# Shaping a minibinder against a bacterial NlpC/P60 domain-containing protein

The starting design is a helical minibinder of 85 residues that rests mainly on its third helix, set against loops and a helix of a bacterial NlpC/P60 domain-containing protein. All structures and changes in binding described here come from computation, not from measurement.

Target sequence: MMAAVMIALMAGCSSSPPRDRGWDGAPVFGSASRPDYDAERGEDVVRHALGYVGIPYRYGGNSAETGFDCSGLVWRVYRQATGITLPRDTYGISRTGIAIRSRELAPGDLVFFNTARRPYSHVGIYLGGDRFVHAPSSGGKVSVSRLSNRYWRHRFDGGRRIAF

Starting design: SQEELMEKFVYLMDKLLKSMAKLKKQGYSDGELRQKRFDKMAEVFGAFDEINEETRKKAYEKTKKLAEKYGLEEVFEEIMKELMS

In silico complex, binder last:
């Protein structure tokens, strides 16, 4: 009887998720939790990703020795941290796992951007707070960027959580 | 100061436009220039956001002259349209 009452109260409190947009229409990042998040795995993904900071960008690259493109970094990190082999291309990765609202992003989740005038053309790994790590473009290197930077904020396409 | 922040923006825009001029000489289209330098684009956006509205008109005038020097007026106006939106 009391357990059913407690469950009903909690169900009523979860009727809708938090808004993904602030008062000014901008995305709100990473302030809400979800029960399906594995923090230990997320931390492992982040640790591996940060280990590659400074490695040069290379179109088609997927290792520290060859350099990385954006999807190659994500592919390598997830393979090493979790044993999961993701699709090698950004679009394929964008259809993997489950969609995550911007407010529900947690460290290790994937973030996608429209950098090439088409959705899901760039991918990075969310670090928590306002930050993500990615291999940006030719002439660059694996680095940490800020989601509050208008260039990235305006191009944000969505988040994905790779289960497991 | 606002003047120092503006000069940072002008510096970063000069670096971006110079890099794009190099790509244009290599045969890349105007549409490709922004794609291939989006990390420098992001730096320019960050610097622009630090300058106030009064200073942005002066920043535009200074950087427009740079765009004319590099022959990148159309690409520059597209960038500034996004920055001002």
């Amino acid at each position: 009887m009391m357990a059913a009452v407690m469950i009903a109260l909690m169900a009523g409190c979860s009727s809708s998720p938090p808004r993904d947009r602030g008062w000014d229409g901008a995305p709100v990042f990473g302030s809400a939790s979800r029960p399906d998040y594995d923090a230990e795995r997320g931390e492992d993904v982040v640790r591996h990703a940060l280990g590659y900071v400074g490695i040069p960008y290379r179109y088609g690259g997927n290792s520290a020795e060859t350099g990385f493109d954006c999807s190659g970094l994500v592919w390598r990190v997830y393979r090493q941290a979790t044993g999961i082999t993701l699709p090698r291309d950004t679009y394929g990765i964008s259809r993997t796992g489950i969609a995550i609202r911007s407010r529900e992003l947690a460290p290790g989740d994937l973030v996608f951007f429209n950098t090439a005038r088409r959705p899901y053309s760039h991918v990075g790994i969310y670090l928590g707070g306002d930050r993500f790590v990615h291999a940006p473009s030719s002439g660059g290197k694996v680095s940490v960027s800020r989601l509050s930077n208008r260039y990235w904020r305006h191009r944000f396409d969505g988040g994905r959580r790779i289960a497991f | 100061s606002q003047e120092e922040l503006m000069e940072k923006f002008v510096y970063l825009m000069d670096k971006l436009l110079k890099s794009m001029a190099k790509l244009k000489k290599q045969g890349y289209s105007d549409g490709e220039l922004r794609q291939k330098r989006f990390d420098k684009m992001a730096e320019v956006f960050g610097a622009f956001d630090e300058i106030n509205e009064e200073t942005r008109k002066k920043a535009y005038e200074k950087t427009k002259k740079l765009a004319e020097k590099y022959g990148l007026e159309e690409v520059f106006e597209e960038i500034m349209k996004e920055l001002m939106s």

Residues numbered up to 85 below belong to the binder, and those above 100 belong to the target. Along the binder's helix 3, F38, M41, A42 and F45 gather around the target's Y151, while D39 hydrogen-bonds to S137 and D49 forms a salt bridge with R150. From helix 5, E82 pairs with R155, and the backbone of L83 hydrogen-bonds to R150. In helix 2, Q35 rests against A116.

## 1. Position 45

Binder F45, in helix 3, lies against the target's R150 and Y151. What does F to Y at position 45 do?

It is expected to reduce affinity greatly, and the starting design is kept. No reliable bound arrangement emerges, so contacts cannot explain the loss. Tyrosine adds only a hydroxyl, which suggests that this site is sensitive to extra length or polarity.

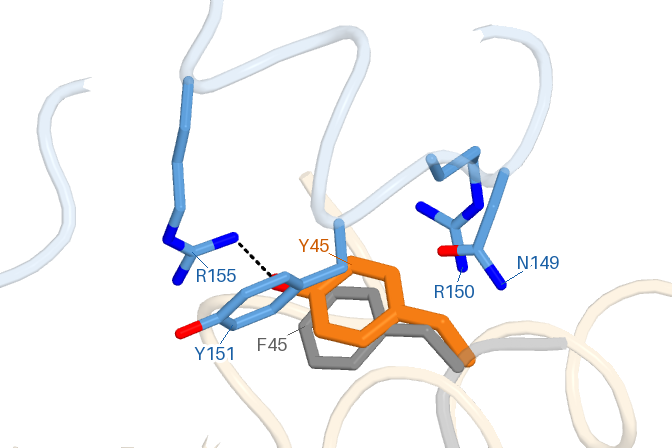
F to Y at position 45, with the old side chain in gray, the new one in orange and target residues N149, R150, Y151 and R155 in blue. These views use one predicted model apiece and draw its polar contacts as dashes; a bond that most other predictions lack is treated as absent in the text.

## 2. Positions 34, 49 and 83

Binder R34 has no steady target contact, while D49 and the backbone of L83 both hold R150. What follows from R to M at position 34, D to E at position 49 and L to F at position 83?

The result is a large predicted loss, and the mutations are dropped. The binder cannot be placed with confidence. Two larger side chains near R150 may disturb the fit, but no one mutation can be blamed.

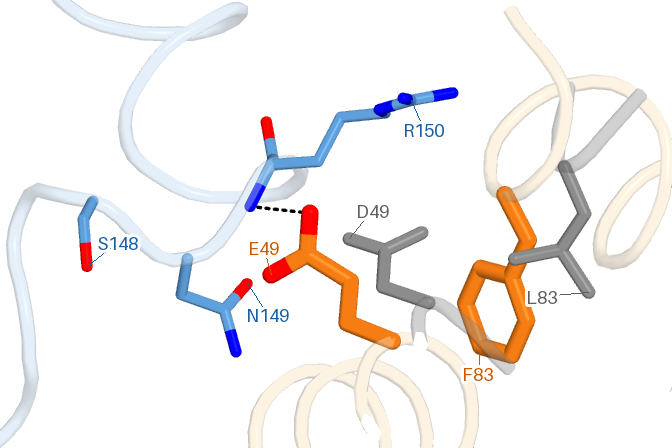
D to E at position 49 and L to F at position 83, beside target S148, N149 and R150.

## 3. Positions 12, 31 and 35

Binder L12 and G31 make no lasting contact with the target, and Q35 rests on A116. How does the design fare with L to N at position 12, G to E at position 31 and Q to Y at position 35?

It is predicted to bind more tightly and becomes the best design so far, carrying all three mutations forward. Y35 keeps the contact with A116 and also lies against R117, to which it hydrogen-bonds. E31 just grazes R117, and N12 stays out of the interface. An aromatic ring and a nearby acid plausibly suit this arginine, although their contributions are not separated.

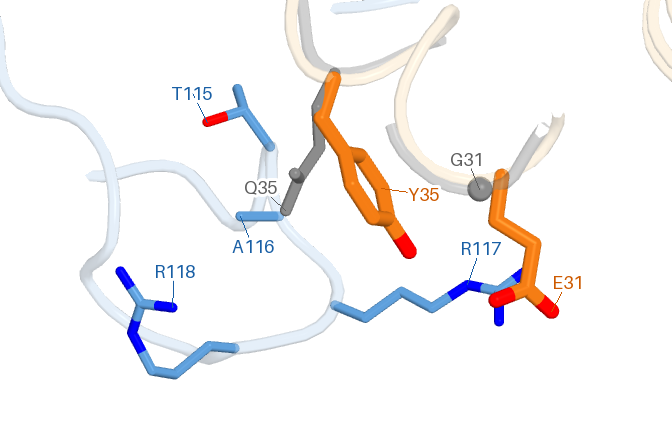
Q to Y at position 35 and G to E at position 31, with target T115, A116, R117 and R118.

## 4. Position 82

Binder E82 forms a salt bridge with the target's R155. What is the effect of E to Q at position 82?

The mutation is predicted to destabilize the complex severely and is not kept. Q82 only brushes R150 and R155. Glutamine is nearly the same shape as glutamate but neutral, so the missing charge is the likely cause.

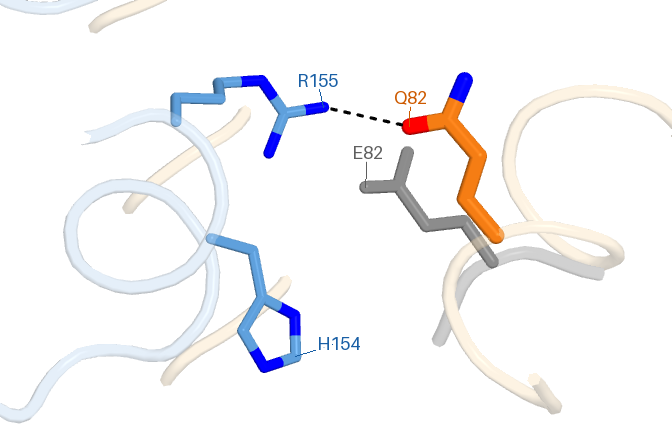
E to Q at position 82, near target H154 and R155.

## 5. Position 42

Binder A42 sits against the target's Y151 and W152, and its backbone hydrogen-bonds to N149. What happens with A to E at position 42?

This mutation is expected to enhance affinity, and it joins the best design so far. E42 retains the backbone bond and the packing against W152, and adds hydrogen bonds to S145 and W152. Its carboxylate probably helps by accepting bonds that alanine's methyl group cannot make.

Neighbouring contacts shift too. Binder F38 lets go of T115, H122 and P136, while R37 settles against T115 and hydrogen-bonds to H122 and the backbone of P136.

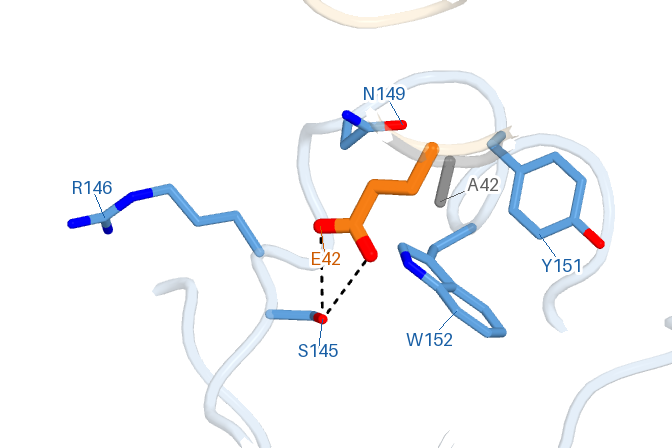
A to E at position 42, among target S145, R146, N149, Y151 and W152.

## 6. Positions 39, 49 and 82

The backbone of binder D39 now hydrogen-bonds to S137, D49 pairs with R150, and E82 engages H154 and R155. What comes of D to K at position 39, D to W at position 49 and E to D at position 82?

Together they are predicted to be very harmful, and none is retained. The model finds no dependable way to seat the binder. Reversing one negative charge, removing another and shortening the reach of a third probably suits this arginine-rich surface poorly.

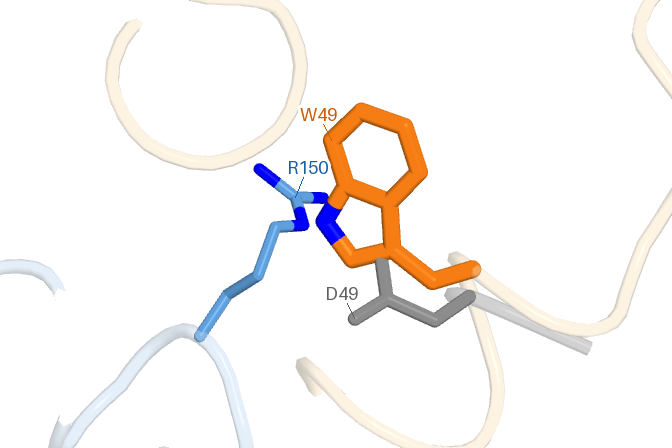
D to W at position 49 beside target R150, with the variant laid onto the earlier design's pose.

## 7. Position 83

Binder L83 hydrogen-bonds to the target's R150 through its backbone. How does L to Q at position 83 turn out?

The design is predicted to bind far more weakly, so leucine stays. The bound arrangement becomes uncertain. Since glutamine offers the same backbone, leucine's hydrophobic side chain may matter indirectly, perhaps by holding helix 5 in place.

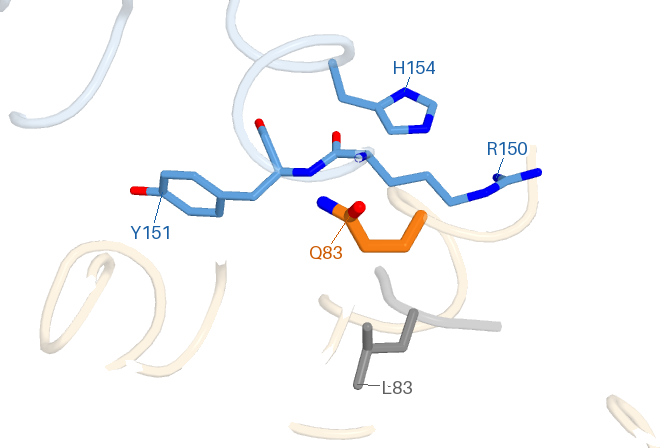
L to Q at position 83, with target R150, Y151 and H154.

## 8. Positions 34, 45 and 82

Binder R34 lacks a steady partner, F45 lies on R150 and Y151, and E82 holds H154 and R155. What do R to G at position 34, F to M at position 45 and E to D at position 82 bring?

They bring a large predicted loss and are discarded. No trustworthy complex is available to inspect. Glycine could loosen helix 2, methionine lacks a flat ring, and aspartate has a shorter reach, so any of them might contribute.

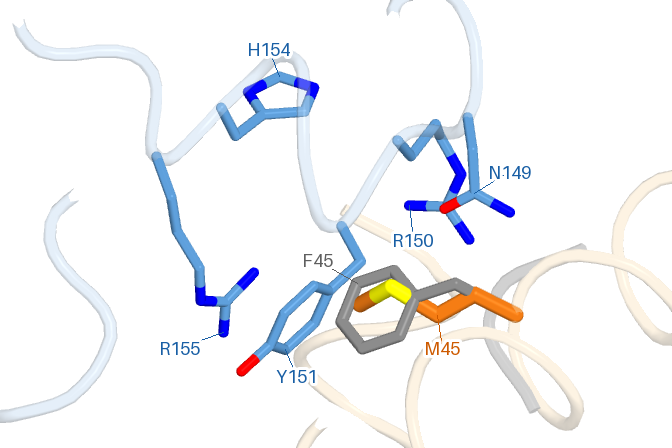
F to M at position 45, with target N149, R150, Y151, H154 and R155.

## 9. Positions 42, 82 and 83

Binder E42 hydrogen-bonds to S145 and W152, E82 engages H154 and R155, and the L83 backbone meets R150. What about E to Q at position 42, E to Y at position 82 and L to V at position 83?

This set is expected to reduce affinity sharply, leaving the best design so far unchanged. The binder has no well-defined placement. Losing the charge at position 82 could be enough, as in design 4, though the other mutations may add to the cost.

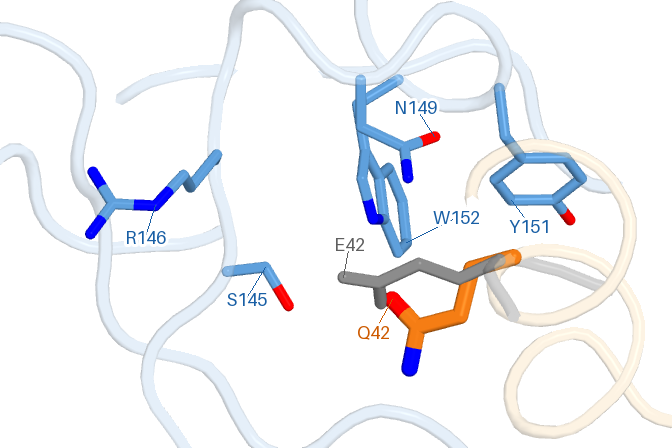
E to Q at position 42 near target S145, R146, N149, Y151 and W152, with the variant laid onto the earlier design's pose.

## 10. Position 49

Binder D49 leans on the target's R150 and forms a salt bridge with it. What does D to M at position 49 do?

It is predicted to be harmful, and aspartate is kept. M49 lies against N149 and R150, but the salt bridge is gone, as is the bond from the D39 backbone to S137. Nonpolar contact apparently does not make up for the charge pair.

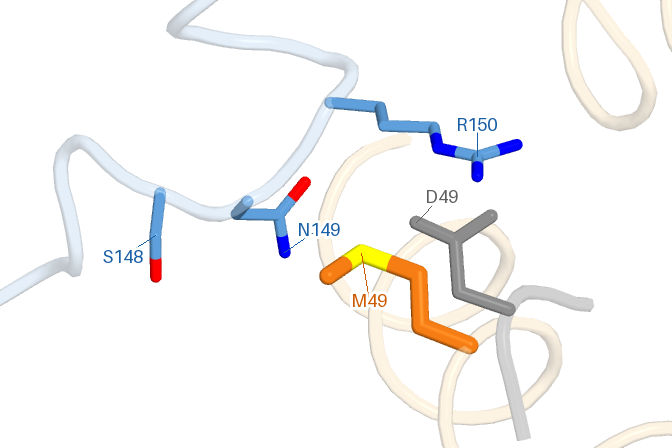
D to M at position 49, beside target S148, N149 and R150.

## 11. Position 83

Binder L83 still meets the target's R150 through a backbone hydrogen bond. How does L to A at position 83 fare?

The design is predicted to bind more weakly and is set aside. A83 preserves that bond, but binder R56 now sits near the like-charged R150, and R37 loses its bond to H122. E82 gains packing against H154, and D39 changes how it bonds to S137. As with glutamine, the loss suggests that leucine's hydrophobic bulk helps position the binder's helices.

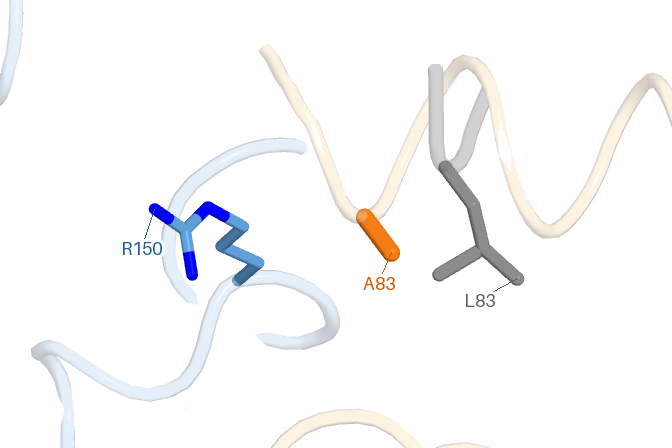
L to A at position 83, next to target R150.

## 12. Position 38

Binder F38, at the start of helix 3, by now makes only glancing contact with the target's S137. What follows from F to P at position 38?

The mutation is predicted to stabilize the complex, giving a new best design so far. P38 nestles against S137, Y151 and W152. Binder E31 now rests on R117 and Y35 reaches T115, while R37 trades T115, H122 and P136 for a hydrogen bond to the S138 backbone. Proline is often well tolerated in a helix's first turn, and its compact ring may allow a closer fit.

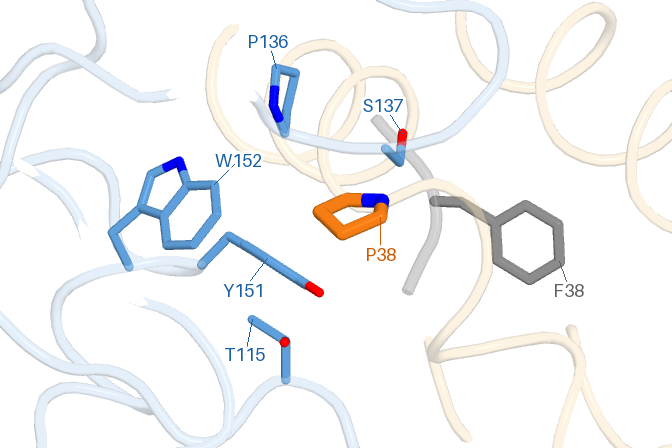
F to P at position 38 among target T115, P136, S137, Y151 and W152, with the old binder laid onto the new pose.

## 13. Position 82

Binder E82 now pairs with R155, lies against and hydrogen-bonds to H154, and bonds to R150 through its backbone. What is the effect of E to N at position 82?

The outcome is a predicted loss, so glutamate remains. N82 makes only faint contact with R150 and R155. Farther away, E31 slips off R117, Y35 leaves T115, and R34 nears the like-charged R117. As with glutamine, a neutral amide seems unable to replace the acid.

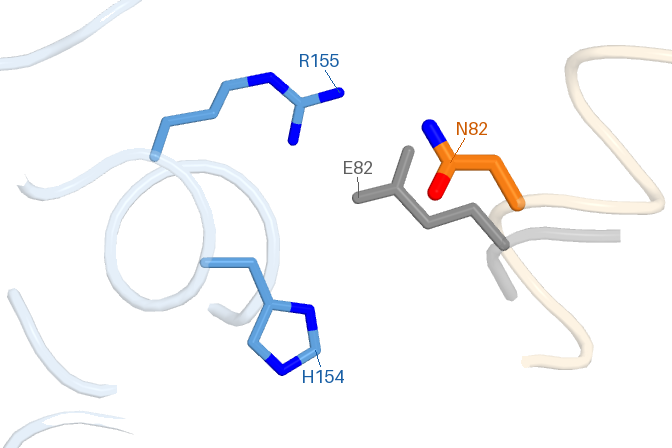
E to N at position 82, near target H154 and R155.

## 14. Position 45

The ring of binder F45 still covers the target's R150 and Y151. What happens with F to H at position 45?

It is expected to reduce affinity and is not adopted. H45 touches the same residues, but E31 loses its packing against R117, and E82 its hydrogen bond to H154. Taken with the tyrosine result, this suggests a preference for a wholly nonpolar ring.

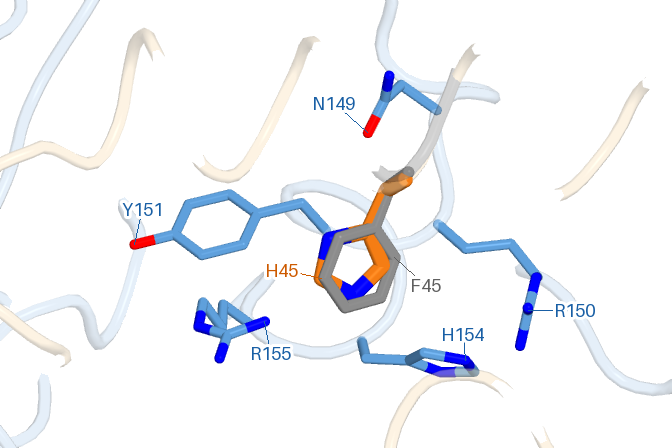
F to H at position 45, with target N149, R150, Y151, H154 and R155.

## 15. Position 37

Binder R37, in a loop, hydrogen-bonds to the backbone of the target's S138 and rests on G139. How does R to Q at position 37 turn out?

The mutation is predicted to destabilize the complex, and arginine stays. Q37 loses both contacts and merely skims S137. Glutamine may simply be too short to reach along this target loop.

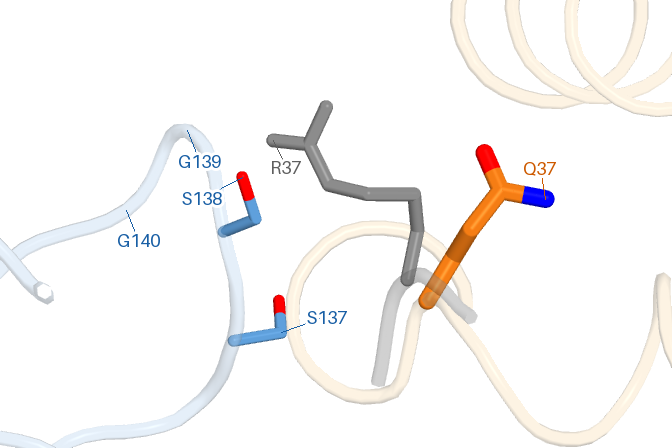
R to Q at position 37, beside target S137, S138, G139 and G140.

## 16. Positions 34, 37 and 45

Binder R34 lies near the like-charged R155, R37 holds S138 and G139, and F45 covers R150 and Y151. What comes of R to K at position 34, R to F at position 37 and F to K at position 45?

The design is predicted to bind much more weakly and is dropped. No convincing complex forms in the model. Phenylalanine cannot make arginine's side-chain hydrogen bonds, and K45 would put a positive charge beside R150, but neither explanation is tested alone.

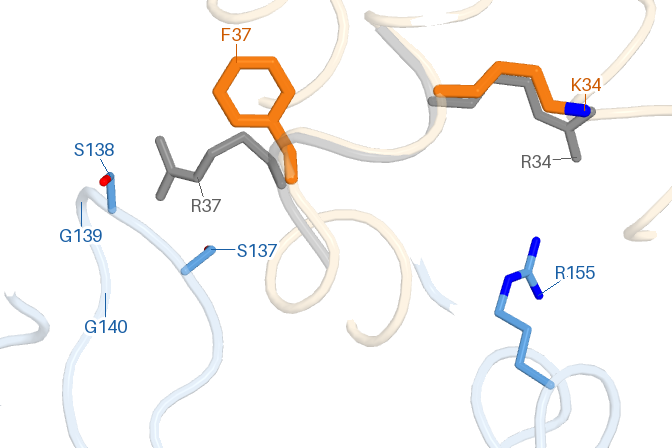
R to F at position 37 and R to K at position 34 near target S137 through G140 and R155, with the variant laid onto the earlier design's pose.

## 17. Position 34

Binder R34, in helix 2, sits close to another positive charge, the target's R155. What does R to W at position 34 do?

It is predicted to be harmless, with no clear gain, and is not carried forward. W34 lies against R117, and binder E78 forms a salt bridge with that arginine, but E31 and Y35 lose their packing against it. The new contacts appear to replace the old ones at roughly equal value.

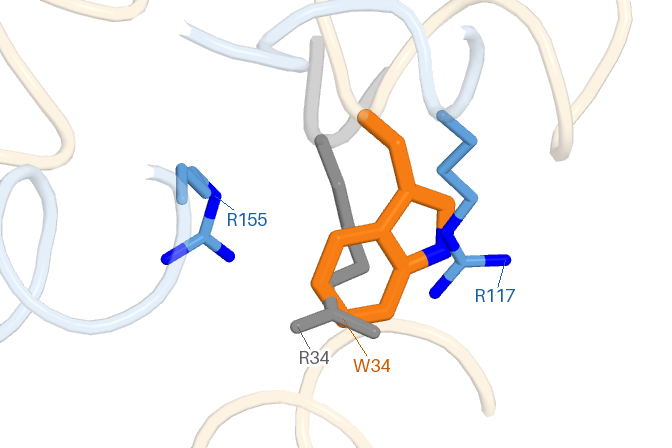
R to W at position 34, with target R117 and R155.

## The resulting design

Design 12 is the best overall and is predicted to bind far more tightly than the starting design. It carries N12, E31 and Y35 from design 3, E42 from design 5, and its own P38.

Final sequence: SQEELMEKFVYNMDKLLKSMAKLKKQGYSDEELRYKRPDKMEEVFGAFDEINEETRKKAYEKTKKLAEKYGLEEVFEEIMKELMS

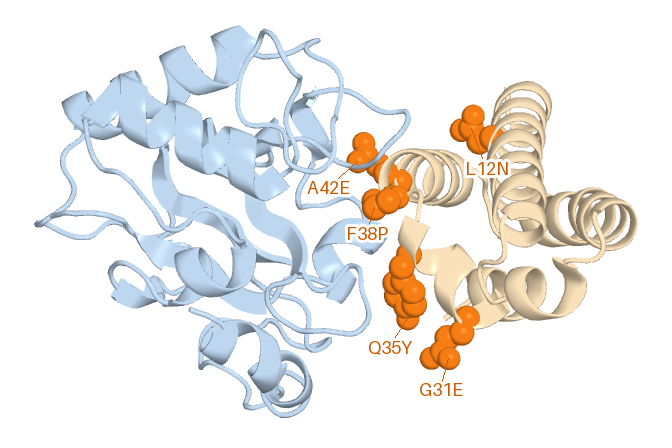
The whole final complex, with the target in pale blue, the binder in pale orange and the side chains that differ from the start as orange spheres.

## What this target wants from a binder

The predictions favor a nonpolar centre flanked by well-placed acids. Binder P38, M41 and F45 gather on the target's Y151, with compact proline preferred at position 38 and phenylalanine at position 45. Around them, E42 hydrogen-bonds to S145 and W152, D49 pairs with R150, and E82 engages H154 and R155.

At the edges, the predictions favor a long hydrogen-bond donor, R37, for the target's S138 backbone, and hydrophobic leucine at position 83. Aromatic Y35 and acidic E31 appear to suit R117, though they are only tested as part of a group. Position 34 tolerates either arginine or tryptophan.

The changes to avoid, according to the predictions, are neutralizing position 49 or 82, making the ring at position 45 more polar, shortening R37 to glutamine, and giving position 83 a small or polar side chain.